Engineer: The target is the lipoyl-binding domain of putative glycine cleavage system H protein 3 from Dictyostelium discoideum: TCTLGITKYASDQLKSIVNINLPDLNSTITRKQPFGNIESTKTVADLFSDVDGKAVLLNSDVIVDPTIVSHSPEDKGWLIKME

Our starting antibody Fv has these heavy and light chains: VH: QVQLQQSGADLVRPGASVKLSCTASGFTIAMKPIHWVKQRPEQGLEWIGRILALNGDIKYAPKFQDKATLTADTSSNTAYLQLSSLTSEDTAVYYCGRSYTNASWGQGTTLTVSS VL: DIVMTQSQKLMSTSVGDRVSITCKASQIVGKQVAWYQQKPGQSPKPLIYLASFRYTGVPDRFTGSGSGTDFTLTINNVQSDDLADYFCLQYRFFPFTFGAGTKLELK

Backbone model:
Amino acid sequence: TCTLGITKYASDQLKSIVNINLPDLNSTITRKQPFGNIESTKTVADLFSDVDGKAVLLNSDVIVDPTIVSHSPEDKGWLIKME
Amino acid sequence: QVQLQQSGADLVRPGASVKLSCTASGFTIAMKPIHWVKQRPEQGLEWIGRILALNGDIKYAPKFQDKATLTADTSSNTAYLQLSSLTSEDTAVYYCGRSYTNASWGQGTTLTVSS
Amino acid sequence: DIVMTQSQKLMSTSVGDRVSITCKASQIVGKQVAWYQQKPGQSPKPLIYLASFRYTGVPDRFTGSGSGTDFTLTINNVQSDDLADYFCLQYRFFPFTFGAGTKLELK
Repeated sequence: TCTLGITKYASDQLKSIVNINLPDLNSTITRKQPFGNIESTKTVADLFSDVDGKAVLLNSDVIVDPTIVSHSPEDKGWLIKME
Repeated sequence: QVQLQQSGADLVRPGASVKLSCTASGFTIAMKPIHWVKQRPEQGLEWIGRILALNGDIKYAPKFQDKATLTADTSSNTAYLQLSSLTSEDTAVYYCGRSYTNASWGQGTTLTVSS
Repeated sequence: DIVMTQSQKLMSTSVGDRVSITCKASQIVGKQVAWYQQKPGQSPKPLIYLASFRYTGVPDRFTGSGSGTDFTLTINNVQSDDLADYFCLQYRFFPFTFGAGTKLELK
């Protein structure tokens, strides 16, 4: 399995994250295709995977409270786990 | 299969309010933004807004800020669009939808506002 | 609000032709443009997202291209089933905005 998220730098560039749209559980994730997006107050940024796989776990904590991604992007702010 | 089933056509008088429904099957609306779109004859498509039920976040297009209210009931897996102070300009087909990776639109609800 | 301009309101074509439908954004939207097909009495059907990615079930003859402000939906080998209205959508900036549509009809 591998864990997908965004870097601290990417989080800082997005500023005020207000919503995170993740894929359906067990969906197929294809490299170079977006698997979800992040909304800031004014804009939407697409999320891409570096690898192919299957989304086996979603971080519902970041959906409930997107500020976790802003404050802890490389730890508690993970987005999905893949196989 | 992902589906969105919308409420049936409605005929209402000016000044009233109406609440349109959009029930999901094949997925849980709590985890997905549900979008609403207005389509009038000859005037194309207008994005009204979207709601994410799990965190309660709602975004409206400015044009609809004082016209539309988006809500959701996760226990019935249903999103709602309420339109207030109806006028003839609100006569339209209204769609609900979810976006990628498995994008889906409901079948639409025709609202007619007539005296 | 970002204006999405589809300058061709109506295009006439023949089965087998190649047609290109254009959409221009009033500001840079990167690649966050989608295309929808709508037939009379039906809801819009998703075709393309992120300028060039086809949704599952969309035939290969539909291709999307563009970045920034200029976007194109190309239909190769037009079939009678492709006669419909086509709308672009930008989804980079709120509020999301649609083009006015291009109707594709048979000559």

Where does it sit?

Analyst: Across a surface of strands and loops, with a helix at one edge. The site mixes acidic Asp24, Glu39 and Asp46 with nonpolar Pro34, Val44, Phe48 and Ile63. Every structure and binding effect here is computed, not measured. Numbering is sequential along each chain, with H: and L: marking the antibody's heavy and light chains and target residues left unprefixed.

Engineer: The first round is L:L50F, in CDR-L2, where leucine rests against Pro34 and Phe48. What happens?

Analyst: The variant is predicted to bind much more tightly and becomes the running best. Phenylalanine keeps those contacts and reaches Asp46, while H:Lys32 gains a salt bridge to Asp24. A broad, flat ring probably covers the proline and aromatic patch better than leucine does.

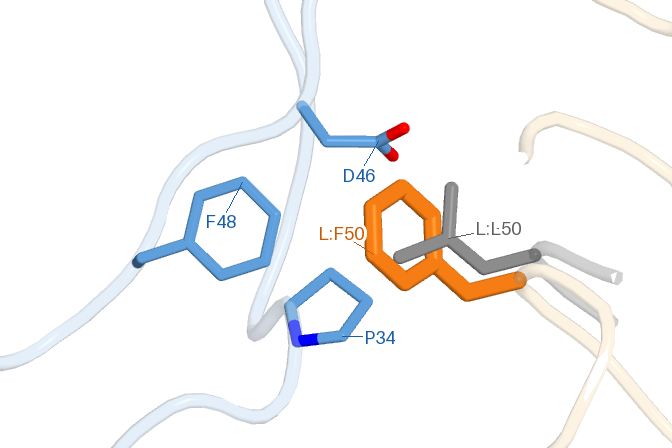
L:L50F beside Pro34, Asp46 and Phe48, with the old side chain gray, the new one orange and target residues blue. Dashes in these pictures mark polar contacts in a single prediction; some don't hold up in repeat predictions, and the text doesn't count them.

Engineer: What about H:N102Q? That CDR-H3 asparagine only grazes Asp24.

Analyst: It ranks about level with the running best and is not kept. The longer amide also just grazes Asp24, so it seems to add little.

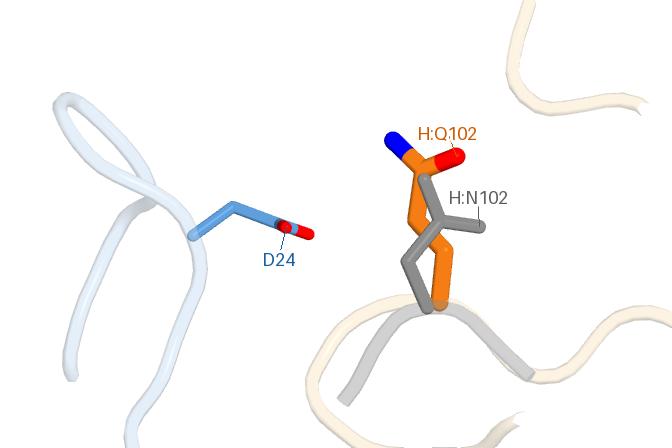
H:N102Q near Asp24.

Engineer: Next is H:K32N/H:N55S/L:F94R. H:Lys32 bonds to Asn21, the Leu22 backbone and Asp24. H:Asn55 bonds to the Val18 backbone and touches Val64. L:Phe94 lies against Glu39, Lys42 and Val44.

Analyst: The set is predicted to be tolerated, without a gain, so it is left behind. Both heavy-chain positions lose their bonds, while L:Arg94 forms a salt bridge with Glu39 and hydrogen bonds to the Ser40 and Thr41 backbone. Gains and losses may cancel.

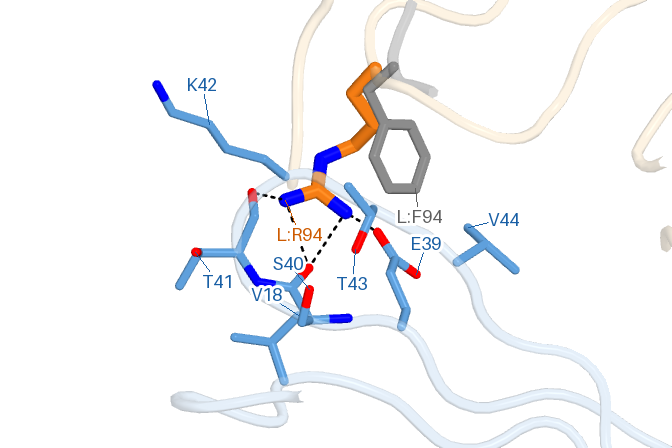
L:F94R with Glu39, Ser40, Thr41, Lys42 and Val44.

Engineer: And L:F53V, where the CDR-L2 ring meets Gln33 and Pro34?

Analyst: Predicted binding is essentially unchanged, and phenylalanine stays. Valine keeps Gln33 but loses Pro34, suggesting that this ring's contact with the proline is dispensable.

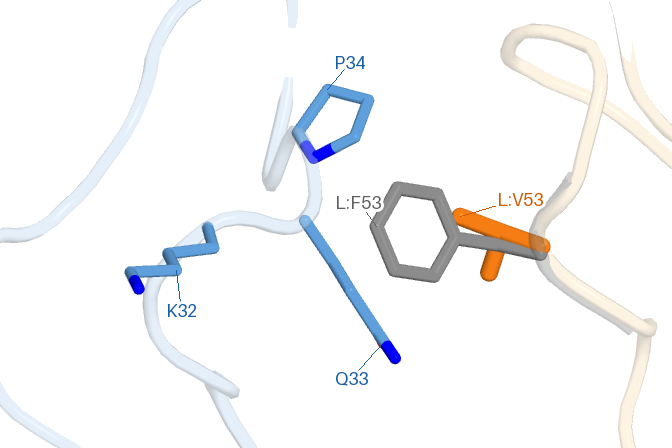
L:F53V beside Lys32, Gln33 and Pro34.

Engineer: How does H:N55W/H:D57F/H:R98H fare? H:Asn55 contacts Val18 and Val64, H:Asp57 sits near the like-charged Glu39, and H:Arg98 pairs with Asp24.

Analyst: It is predicted to be severely damaging and is discarded. No reliable bound arrangement emerges. The bulky rings might crowd CDR-H2, or histidine might fail to replace arginine's charge, but these effects cannot be separated.

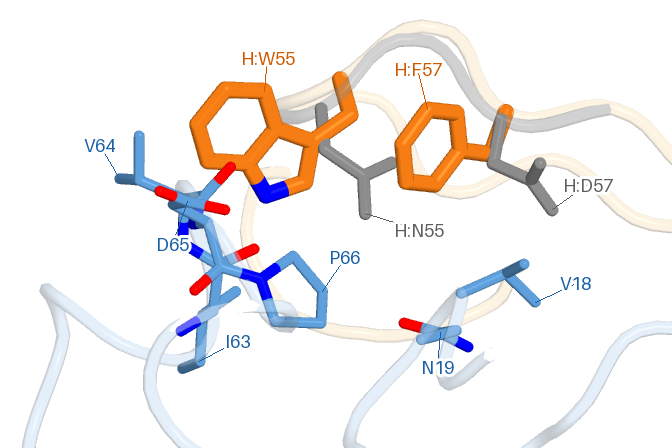
H:N55W/H:D57F laid onto the earlier design's pose, near Val18, Asn19, Ile63 and Val64.

Engineer: Now H:R50G/H:N102Q/L:Y91R. H:Arg50 has a salt bridge to Glu39, H:Asn102 grazes Asp24, and L:Tyr91 brushes Val44 and Asp46.

Analyst: This is expected to be a stronger binder, and all three mutations enter the running best. H:Gly50 makes no lasting contact, while H:Gln102 and L:Arg91 touch the target only lightly. However, H:Asn55 and H:Asp57 gain hydrogen bonds to Asn19. Removing the long arginine may let CDR-H2 settle against that strand, though no single mutation can take the credit.

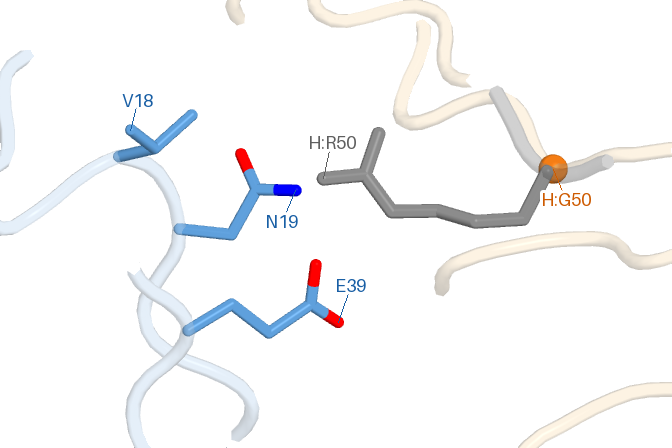
H:R50G with Val18, Asn19 and Glu39.

Engineer: What does L:G30E do? That CDR-L1 glycine has no lasting target contact.

Analyst: It scores about the same as the running best and is not adopted. Glutamate finds no partner either, which probably explains the indifference.

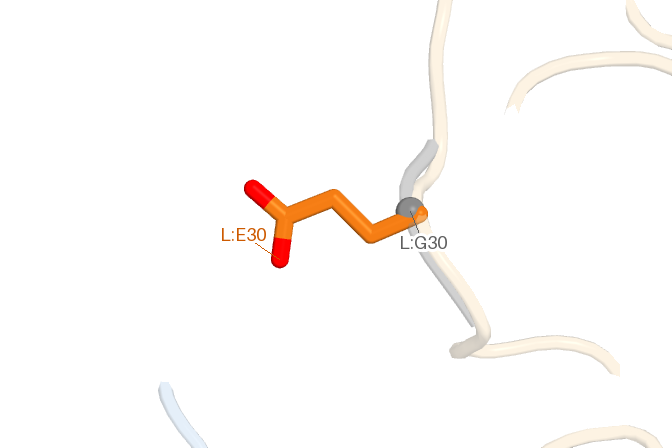
L:G30E, with no target residue close enough to be drawn.

Engineer: Then comes H:M31N/H:G50R/H:S99M. H:Met31 brushes Ser60 and Ile63, while the other two have no steady contact.

Analyst: The combination ranks lower and is dropped. H:Asn31 lies against Ile63, and H:Met99 stays off the target. H:Arg50 regains Glu39, but CDR-H2 loses contacts with Val18 and Asn19. That trade may be unfavorable, although the other mutations cloud the picture.

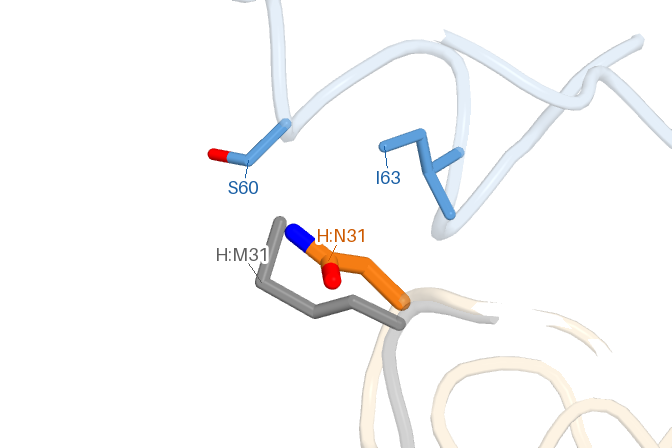
H:M31N, one of this round's mutations, beside Ser60 and Ile63.

Engineer: And H:M31N alone, replacing that light touch on Ser60 and Ile63?

Analyst: It is predicted to bind more weakly, so methionine stays. Asparagine sits against Ile63, and L:Gln32 loses its hydrogen bond to Asp46. A polar amide is probably a poor neighbor for isoleucine. This mutation could also account for some or all of the previous round's decline.

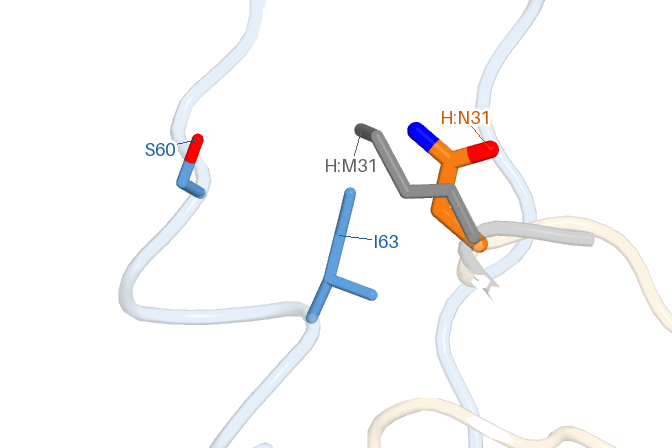
H:M31N on its own, with Ser60 and Ile63.

Engineer: Take H:R98N/L:F50L/L:F93Q. H:Arg98 pairs with Asp24, L:Phe50 covers Pro34, Asp46 and Phe48, and L:Phe93 rests on Thr43.

Analyst: That scores far below the running best, with no dependable pose, and is set aside. It undoes the first round's gain and again removes H:Arg98. Both plausibly hurt, but the share of each mutation is unknown.

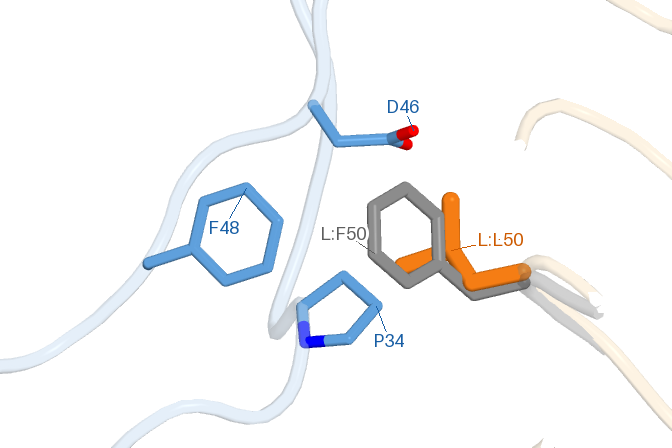
L:F50L laid onto the earlier design's pose, with Pro34, Asp46 and Phe48.

Engineer: What of H:T101Y? This CDR-H3 threonine just reaches Pro34 and Phe35.

Analyst: It is predicted to be tolerated but no better, so threonine remains. Tyrosine lies along Pro34, Phe35 and Gly36 and hydrogen bonds to Asn37, Asp46 and the Gly36 backbone. The contacts don't explain why this brings no gain.

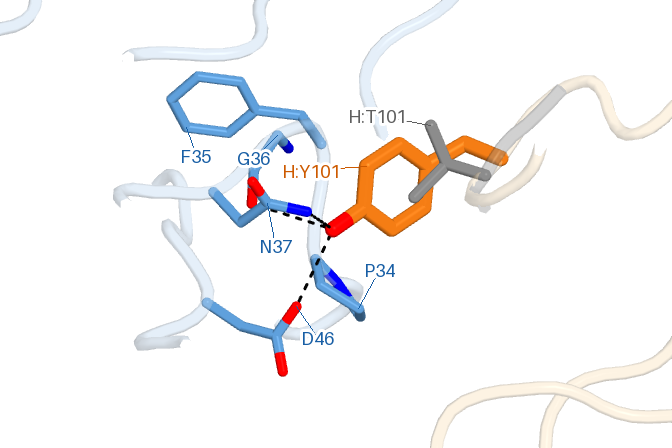
H:T101Y with Pro34, Phe35, Gly36, Asn37 and Asp46.

Engineer: Next, H:A30T/H:G50R/L:G30E. None of the old residues holds a steady contact.

Analyst: The result is expected to be a weaker binder and is not kept. H:Thr30 and L:Glu30 stay off the target. H:Arg50 again pairs with Glu39, and again CDR-H2 loses contacts with Val18 and Asn19. Since L:G30E is neutral alone, arginine is the likelier cause, but H:A30T is not excluded.

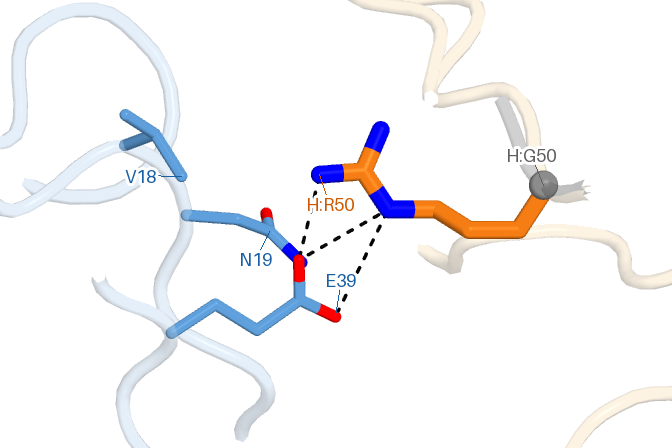
H:G50R with Val18, Asn19 and Glu39.

Engineer: How about H:S99M by itself? The serine has no lasting target contact.

Analyst: It is predicted to be advantageous and joins the running best. Methionine has no lasting contact either, but neighboring H:Tyr100 now lies against Asn37 and Val44 and hydrogen bonds to Glu39. The effect is probably indirect, through the shape of CDR-H3. Its earlier companions, H:M31N/H:G50R, apparently mask that benefit.

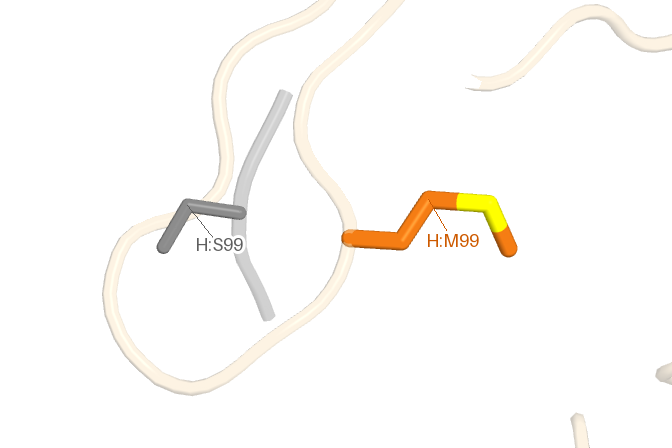
H:S99M with the old binder laid onto the new pose and no target residue close enough to be drawn.

Engineer: And H:Y100W, replacing that tyrosine on Asn37, Val44 and Glu39?

Analyst: The variant ranks lower, so tyrosine stays. Tryptophan lies against Gly36, Asn37 and Asp46 and hydrogen bonds to Asp46. It gives up Glu39 and Val44, and L:Arg91 loses a salt bridge it has with Asp46 in the running best. The larger ring lacks tyrosine's hydroxyl and may compete with that arginine.

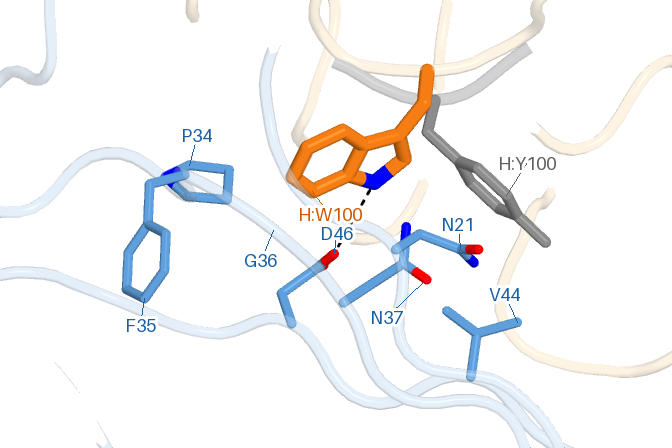
H:Y100W with Gly36, Asn37, Val44 and Asp46.

Engineer: What about H:N55S alone? The asparagine now bonds to Asn19 and the Val18 and Ile63 backbone, and touches Val64.

Analyst: Predicted binding hardly moves, and the running best stands. Serine keeps only the Asn19 hydrogen bond, so a small polar side chain seems sufficient here.

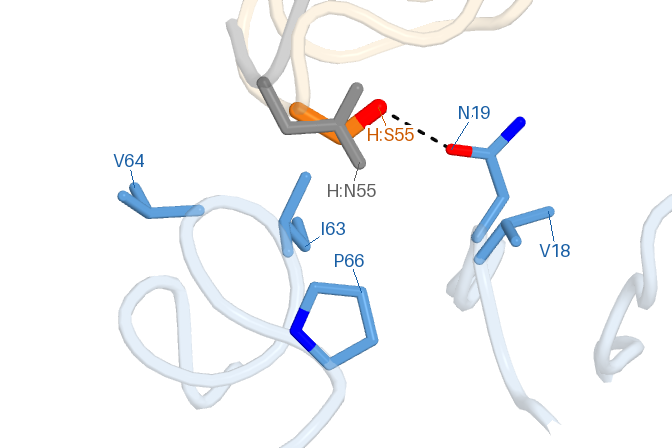
H:N55S with Val18, Asn19, Ile63 and Val64.

Engineer: Consider H:K59S/H:Q102R/L:R92Y. H:Lys59 pairs with Glu39 and touches Thr41. H:Gln102 rests on Pro23 and Asp24, bonding to the latter's backbone. L:Arg92 has a backbone-to-backbone hydrogen bond with Val44.

Analyst: It is predicted to bind far more weakly and is discarded. There is no trustworthy pose to inspect. Losing the Glu39 salt bridge or disturbing either backbone contact could contribute, but none is isolated.

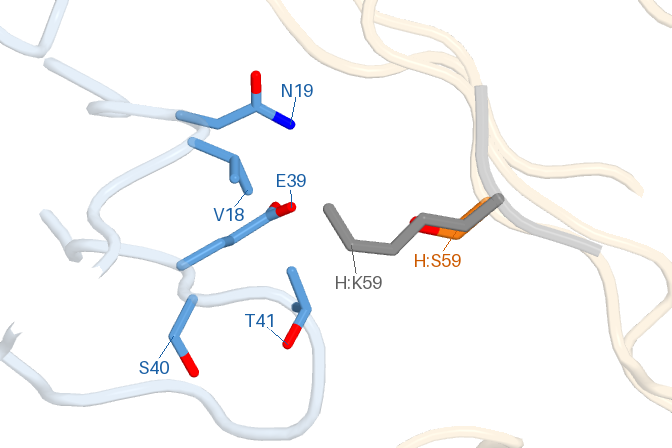
H:K59S laid onto the earlier design's pose, near Glu39, Ser40 and Thr41.

Engineer: Which design is best overall?

Analyst: The one carrying H:R50G/H:S99M/H:N102Q/L:L50F/L:Y91R. It has a confidently modelled interface and is predicted to bind much more tightly than the start. Its sequences are: VH: QVQLQQSGADLVRPGASVKLSCTASGFTIAMKPIHWVKQRPEQGLEWIGGILALNGDIKYAPKFQDKATLTADTSSNTAYLQLSSLTSEDTAVYYCGRMYTQASWGQGTTLTVSS VL: DIVMTQSQKLMSTSVGDRVSITCKASQIVGKQVAWYQQKPGQSPKPLIYFASFRYTGVPDRFTGSGSGTDFTLTINNVQSDDLADYFCLQRRFFPFTFGAGTKLELK

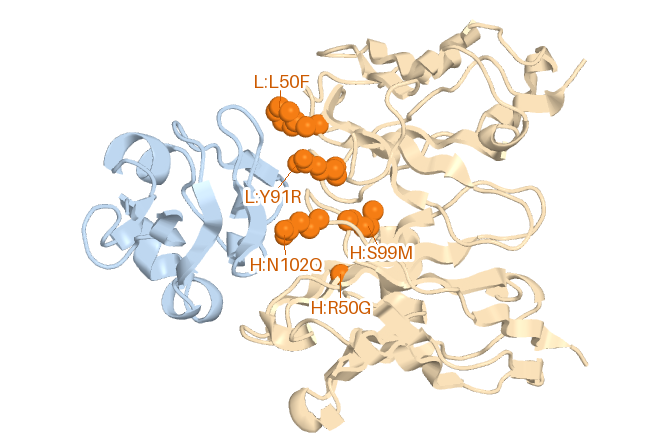
The final complex, with the target pale blue, the binder pale orange and side chains that differ from the start as orange spheres.

Engineer: So what does this target want from a binder?

Analyst: The predictions most clearly favor phenylalanine at L:50, over Pro34 and Phe48. They also favor tyrosine at H:100, reaching Val44 and Glu39, with methionine beside it at H:99, and methionine over asparagine at H:31 near Ile63.

In the best model, positive side chains meet the acidic residues: H:Lys32 and H:Arg98 at Asp24, H:Lys59 at Glu39, and L:Arg91 at Asp46, though none is tested alone. Small polar residues at H:55 and H:57 meet Asn19, apparently helped by glycine at H:50. H:Leu52 and H:Leu54 cover Ile63, while CDR-L3 lies along Lys42 to Val44 with aromatic rings and backbone hydrogen bonds.

The predictions argue against tryptophan at H:100 and asparagine at H:31. Less firmly, since those mutations come in groups, they disfavor arginine at H:50, bulky rings at H:55 and H:57, and removing H:Arg98 or H:Lys59. Extra contacts alone are no guarantee of tighter predicted binding, so judge each mutation also by what its neighbors gain or lose.